Interviewer: The target is an integron protein from Sphingomonadales: MLSLLLIGATPASSPVIIGKAGPDLDACLSVGEVGGFKDPAKSFLSVRAAPDTKAREIDRLKGGHWVVMCDDAKDGTWTGIVYAPGDSREMDCGTGSPVESERPYDGPCKSGWVSSKYIKIIAG

The starting nanobody, numbered sequentially, is: QVQLVESGGGLVQAGGSLRLSCAASGSVSGINAMGWYRQAPGKQRELVAVITATDFTTYADSVEGRSTISSDNAKNTVYLQLSSLKPEDTAVYYCNADASDDPFDVVGFLYWGQGTQVTVSS

In silico complex, binder last:
Amino acid sequence: MLSLLLIGATPASSPVIIGKAGPDLDACLSVGEVGGFKDPAKSFLSVRAAPDTKAREIDRLKGGHWVVMCDDAKDGTWTGIVYAPGDSREMDCGTGSPVESERPYDGPCKSGWVSSKYIKIIAG
Amino acid sequence: QVQLVESGGGLVQAGGSLRLSCAASGSVSGINAMGWYRQAPGKQRELVAVITATDFTTYADSVEGRSTISSDNAKNTVYLQLSSLKPEDTAVYYCNADASDDPFDVVGFLYWGQGTQVTVSS
């Protein structure tokens, strides 16, 4: 008897992992600013559920939005970010202190994956 | 479709300099950013430098102060100038581009070149 399991073709969610720098350092080390768009008034950077252009889009960021840079994937072409909702520069997301071990982000802010090319490091 | 061709790699003594070039062809009007990545033997590929269409640039810490990324938009070409080269800079250097058919979503497709070898002897 052959059981057929339905395995979806859509990319799975991949959580943003914090604490990769170790327990003696902040959970995420860098803050970046979204930018570099040809048309800043209309363009956006997609935030995705996994580090893949085909993954589900979960948000859109305008130029000037600040993000905490916590994770990386696909040889550094994707950055796992944590960020305040809306067009905010508030960074009170619980990533500014150490965690005991690597873990998926489960704090009060949003998290997801963006192309690394559109993030300029501004602190860290 | 975008095609990327790297050039300018080779053998150089430590302390020397090289200029890498990446020429883009095909559907180049949709390119929003280009970058250089490198892969040393036994290591994962890592970012070196990025430049966007508005000259927004980012550098890896390992090459900051020793590298300059620039573009010649008339030739659809991006350059990476490397100086003060060290043996640990030995790697295959890959060009990468983001392109999109959507006028507002800047990331649609990622394209890679085939790479150019840089070897730094001590």

Designer: All structures and binding effects here are computed, not measured.

Interviewer: What happens with I31D and F104N?

Designer: The predicted binder is poorer. Originally, its CDR1 Ile31 makes a backbone hydrogen bond to target Lys38, and its CDR3 Phe104 lies against Lys42 and Phe44. The variant has no reliable pose, so the start remains the working design.

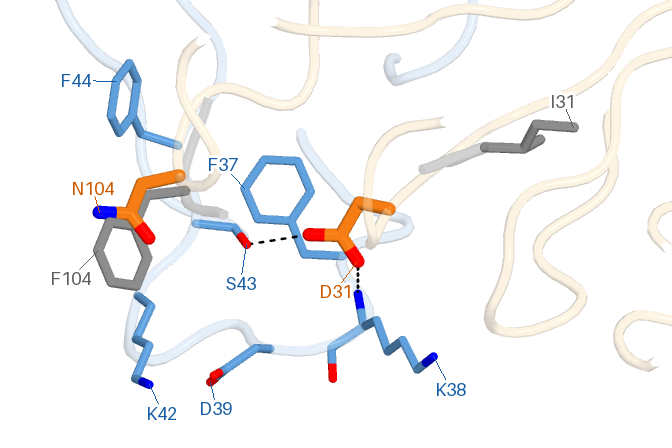
F104N and I31D near target Lys38, Lys42 and Phe44, with old side chains gray, new ones orange and target residues blue. Only one of the repeated predictions is pictured each time, with dashes for its possible hydrogen bonds; the description keeps to bonds found in a majority of the models.

Interviewer: And D98T, F104I and V106M, in CDR3?

Designer: Also a poorer predicted binder, with uncertain placement. Threonine cannot keep binder Asp98's salt bridge to target Lys117, and methionine may crowd Val106's site among target Phe37, Leu45 and Tyr118.

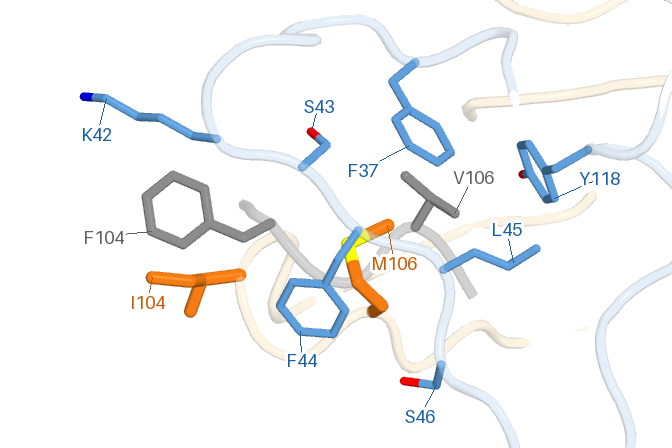
V106M and F104I, overlaid on the earlier pose, near target Phe37, Phe44 and Leu45.

Interviewer: What about A33Y with F104E?

Designer: They give a poorer predicted binder that finds no clear pose. CDR1's Ala33 sits against target Lys117 and Tyr118, perhaps leaving little room for a ring, while glutamate puts charge where an aromatic met target Phe44.

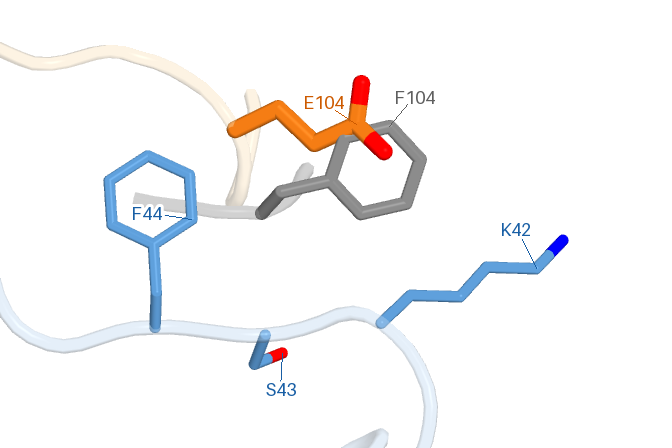
F104E, overlaid on the earlier pose, beside target Lys42, Ser43 and Phe44.

Interviewer: Next come N96T, V106R and V107E.

Designer: Again the predicted binder is poorer. Binder Asn96 was hydrogen-bonded to target Lys117, and both valines touched target Tyr118. Burying charges there could be costly, though no dependable pose confirms it.

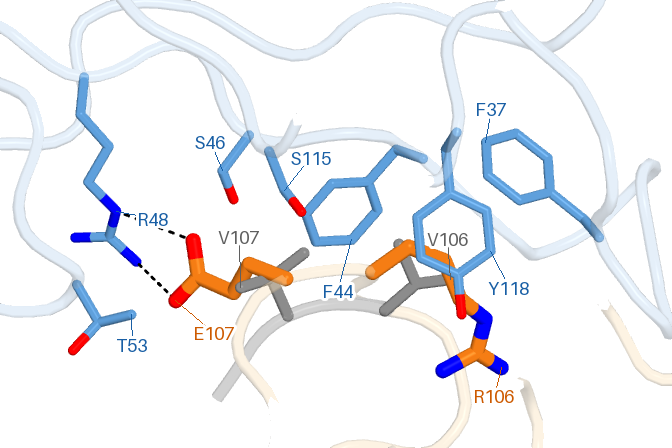
V106R and V107E near target Phe37, Ser115 and Tyr118.

Interviewer: How do V50W, A53D and F56G fare in CDR2?

Designer: They make a far poorer predicted binder, with no settled pose. Val50 rested on target Lys117, Ala53 on Lys38, and Phe56 across Gly35, Gly36, Ile119 and Lys120. These drastic changes of size and charge cannot be judged separately.

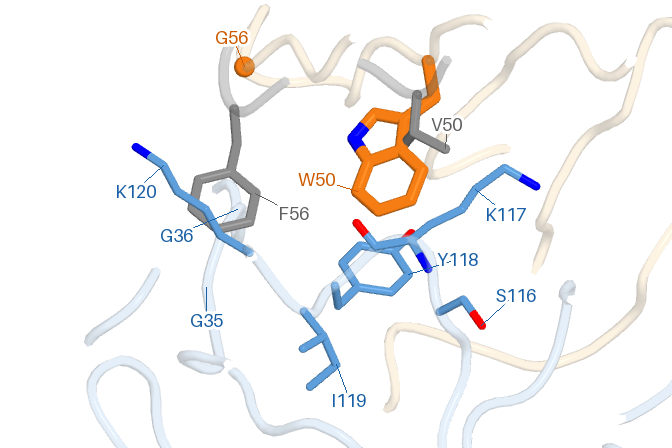
F56G and V50W near target Gly36, Lys117 and Lys120.

Interviewer: And T54R, D98M and V107Y?

Designer: Another far poorer predicted binder, not confidently placed. Methionine cannot reproduce binder Asp98's hydrogen bonds to target Ser115 and Tyr118. Bulk may also hurt at Val107, beside those residues, or at Thr54, which grazed target Gly36.

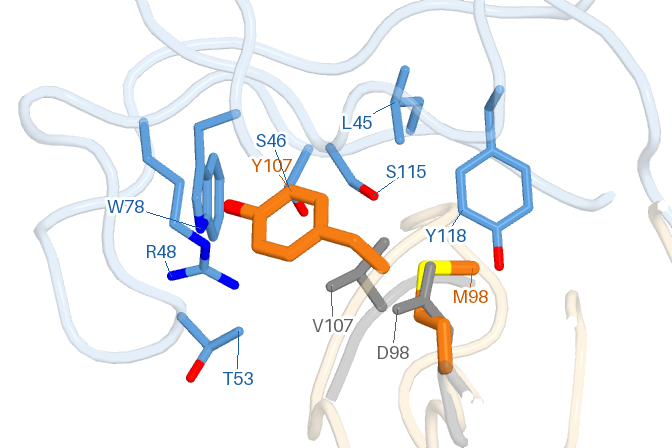
V107Y and D98M, overlaid on the earlier pose, near target Ser115 and Tyr118.

Interviewer: What do V50I, V107T and G108A do?

Designer: The predicted binder is about as good as before. Ile50 and Thr107 keep their predecessors' contacts, as suits conservative swaps. Ala108 gains a backbone hydrogen bond to target Thr53, without evident benefit, so the start stays.

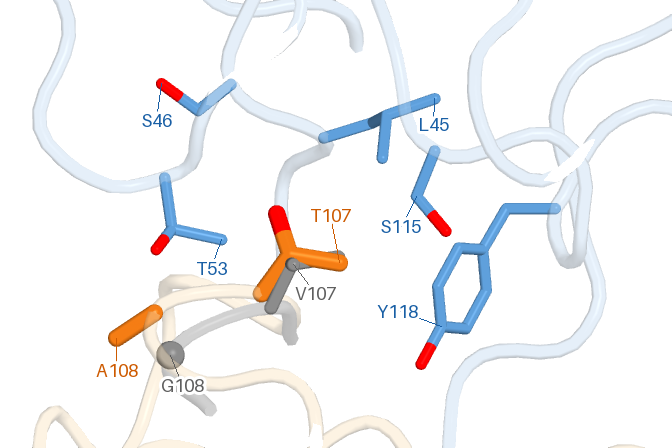
V107T and G108A near target Thr53, Ser115 and Tyr118.

Interviewer: Suppose the step is D98E, V107G and G108A.

Designer: That is a poorer predicted binder, lacking a trustworthy pose. Glutamate keeps the charge, but may be too long for binder Asp98's bonds to target Ser115 and Tyr118. Its effect is not isolated.

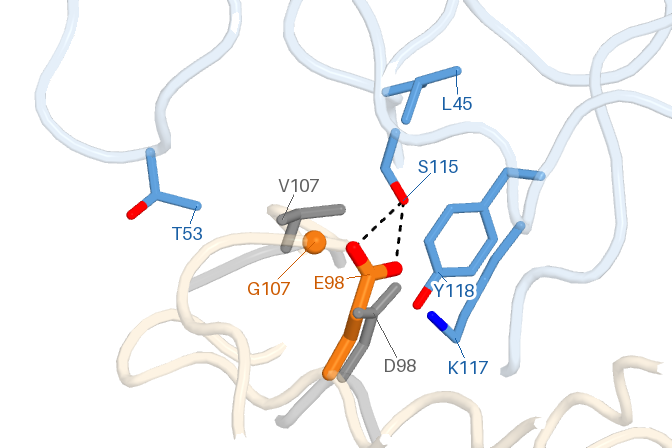
D98E and V107G near target Ser115, Lys117 and Tyr118.

Interviewer: What about T58S, F104Y and V107G?

Designer: This better predicted binder becomes the working design. Tyr104 keeps the aromatic contact with target Lys42 and Phe44, while Gly107 and CDR2's Ser58 make little or no contact. Binder Val106 gains a backbone hydrogen bond to target Tyr118 and Leu110 reaches target Thr77, but Asp98 loses its salt bridge. Both gains also appeared in the neutral step, so they hardly explain the improvement.

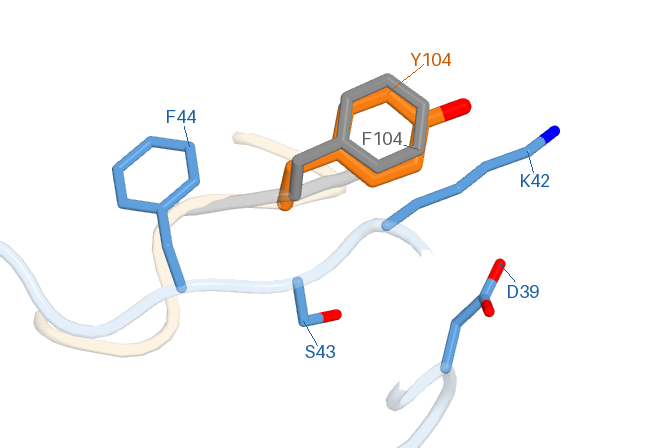
F104Y beside target Lys42, Ser43 and Phe44.

Interviewer: Then S29G, A33S and G35A, in CDR1?

Designer: The result is a far poorer predicted binder, its pose unresolved. Ser29 only brushed target Lys38, and Gly35 target Lys117. Serine adds polarity where Ala33 met target Tyr118, but the contacts don't explain so large a drop.

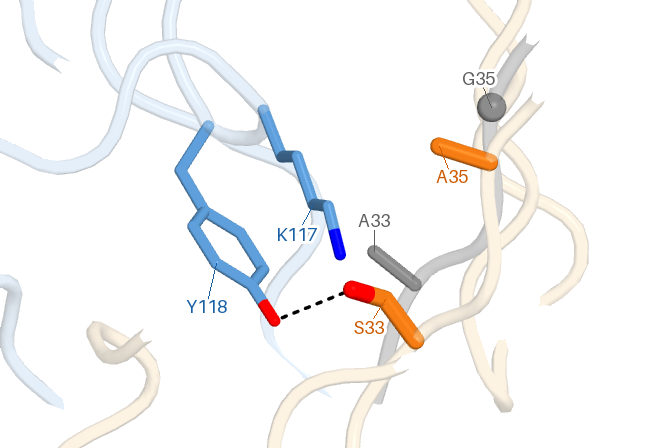
A33S and G35A beside target Lys117 and Tyr118.

Interviewer: How about T54G and L110N?

Designer: They yield a far better predicted binder, which is carried forward. Where threonine barely reached, Gly54 forms a backbone hydrogen bond with target Gly36, perhaps because losing the side chain allows a closer approach. CDR3's Asn110 still touches target Thr77, and its amide bonds to Lys117, as leucine could not. Binder Asp105 also gains a bond to target Ser46's backbone.

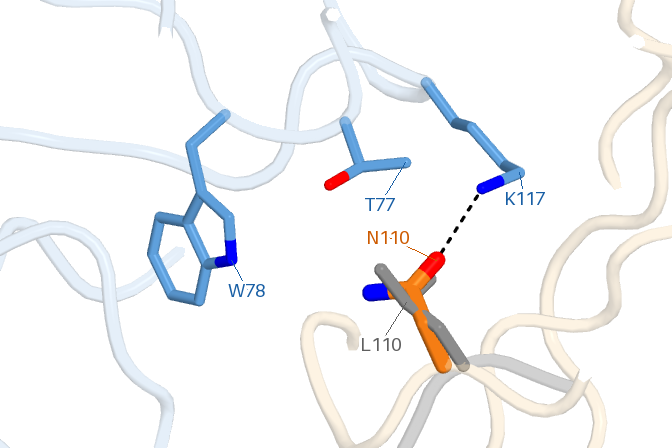
L110N near target Thr77, Trp78 and Lys117.

Interviewer: And Y104V with V106I?

Designer: A far poorer predicted binder. Val104 touches the same residues, though with less surface. Ile106 shifts from target Leu45 toward Ser43 and loses the backbone bond to Tyr118, while binder Asp105 loses its bond to target Ser46's backbone. An extra carbon may be enough to unseat the loop.

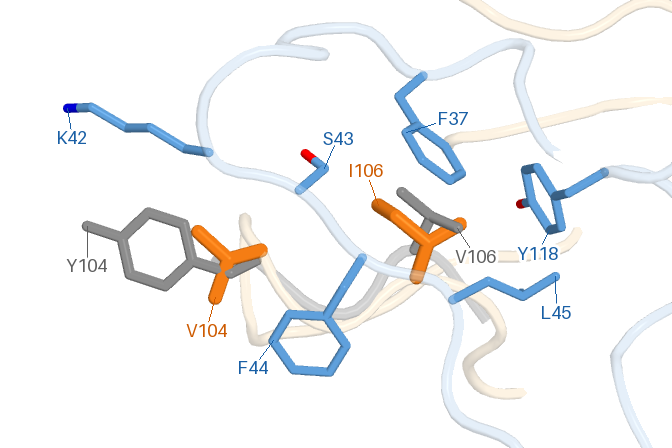
V106I and Y104V near target Phe37, Phe44, Leu45 and Tyr118.

Interviewer: What follows from G54A, V106T and F109S?

Designer: Here too the predicted binder is far poorer. Ala54 loses the bond to target Gly36. Thr106 adds a hydrogen bond to target Phe44's backbone but gives up Leu45 and the Tyr118 bond, suggesting this site prefers a nonpolar group. Ser109 largely loses phenylalanine's contact with target Thr53 and Lys54.

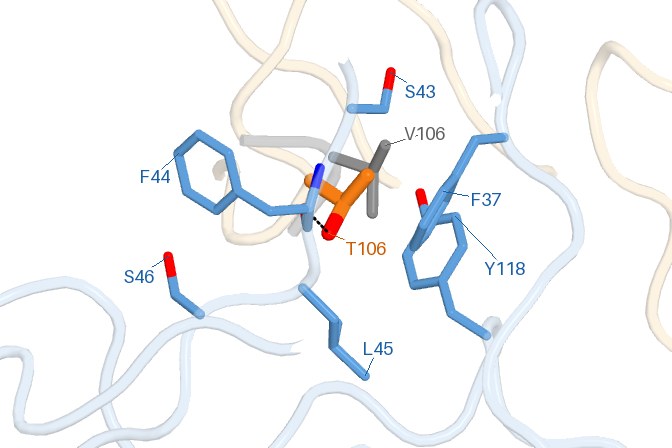
V106T among target Phe37, Phe44, Leu45 and Tyr118.

Interviewer: Next are G54D, F56E and T57Q.

Designer: They produce a poorer predicted binder. Asp54 touches target Gly36 without glycine's backbone bond, and binder Thr52 loses its own bond there. Glu56 abandons most of the ring's contacts, and Gln57 no longer grazes target Lys120. As with alanine, a side chain at 54 seems to hinder the bond.

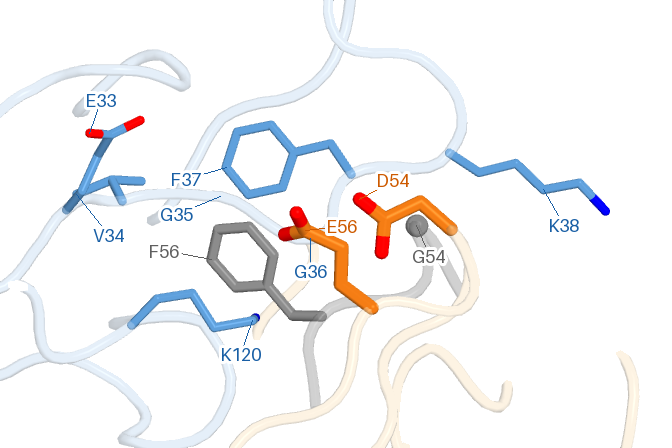
F56E and G54D near target Gly35, Gly36 and Lys120.

Interviewer: What about D98N and D105R?

Designer: The predicted binder is far poorer, and it docks differently. Asp105 had bonded to target Ser46 and formed a salt bridge with Arg48, which would probably repel arginine. Now Arg105 merely brushes target Leu29, and Asn98 leaves target Ser115 and Tyr118 for Ala123 and Gly124.

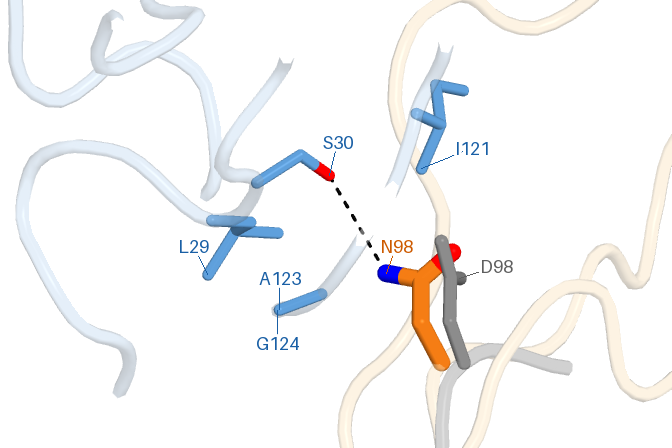
D98N, with the old binder overlaid on the new pose, near target Ser30, Ala123 and Gly124.

Interviewer: And F56S, G107N and F109V?

Designer: That gives a better predicted binder, and we keep it. Where glycine hardly touched, Asn107 nestles against target Leu45 and Trp78 and hydrogen-bonds to Ser46 and the backbones of Ser46 and Ser115. Binder Thr57 gains a backbone bond to target Lys120. These gains plausibly outweigh the aromatic contacts shed at 56 and 109, and Gly108's lost bond to target Thr53.

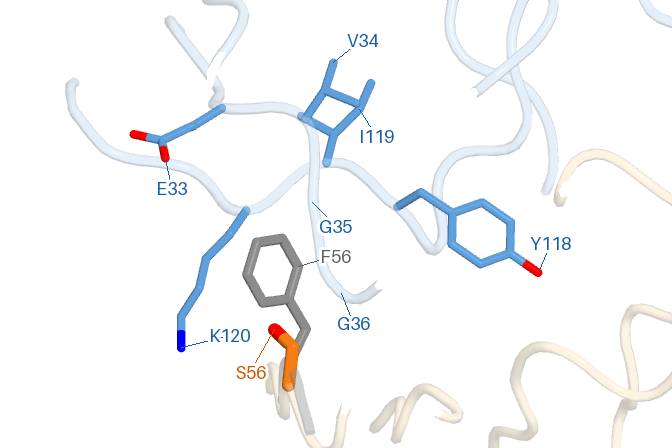
F56S near target Gly36, Tyr118 and Lys120.

Interviewer: Which design is best overall?

Designer: This last one, a far better predicted binder than the start, with a confidently modelled interface. It carries T54G, F56S, T58S, F104Y, V107N, F109V and L110N: QVQLVESGGGLVQAGGSLRLSCAASGSVSGINAMGWYRQAPGKQRELVAVITAGDSTSYADSVEGRSTISSDNAKNTVYLQLSSLKPEDTAVYYCNADASDDPYDVNGVNYWGQGTQVTVSS

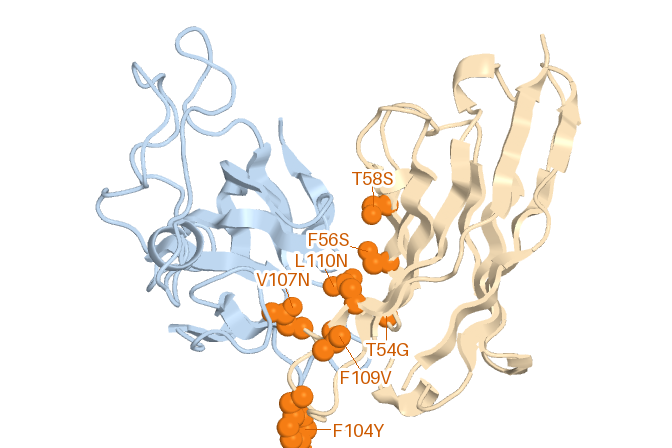
The final complex, target pale blue and binder pale orange, with changed side chains as orange spheres.

Interviewer: What does this target want from a binder?

Designer: The predictions favor a CDR3 with an aromatic at 104 against target Phe44, aspartate at 105 for Ser46 and Arg48, and valine at 106 among Phe37, Leu45 and Tyr118. They favor short polar groups around it: binder Asp98 bonding to target Ser115 and Tyr118, Asn107 to Ser46 and Ser115, and Asn96 and Asn110 to Lys117.

Elsewhere they favor alanine at 33 and glycine at 54, beside Thr52's bond to target Gly36. Framework Tyr37 and Trp112 rest on target Thr77, and Arg45 pairs with Asp75, though these go untested. The rings at 56 and 109 appear dispensable.

The predictions discourage replacing Asp98, reversing the charge at 105, adding bulk or polarity at 106, and putting a side chain at 54. Because mutations always come in groups, each preference remains an inference.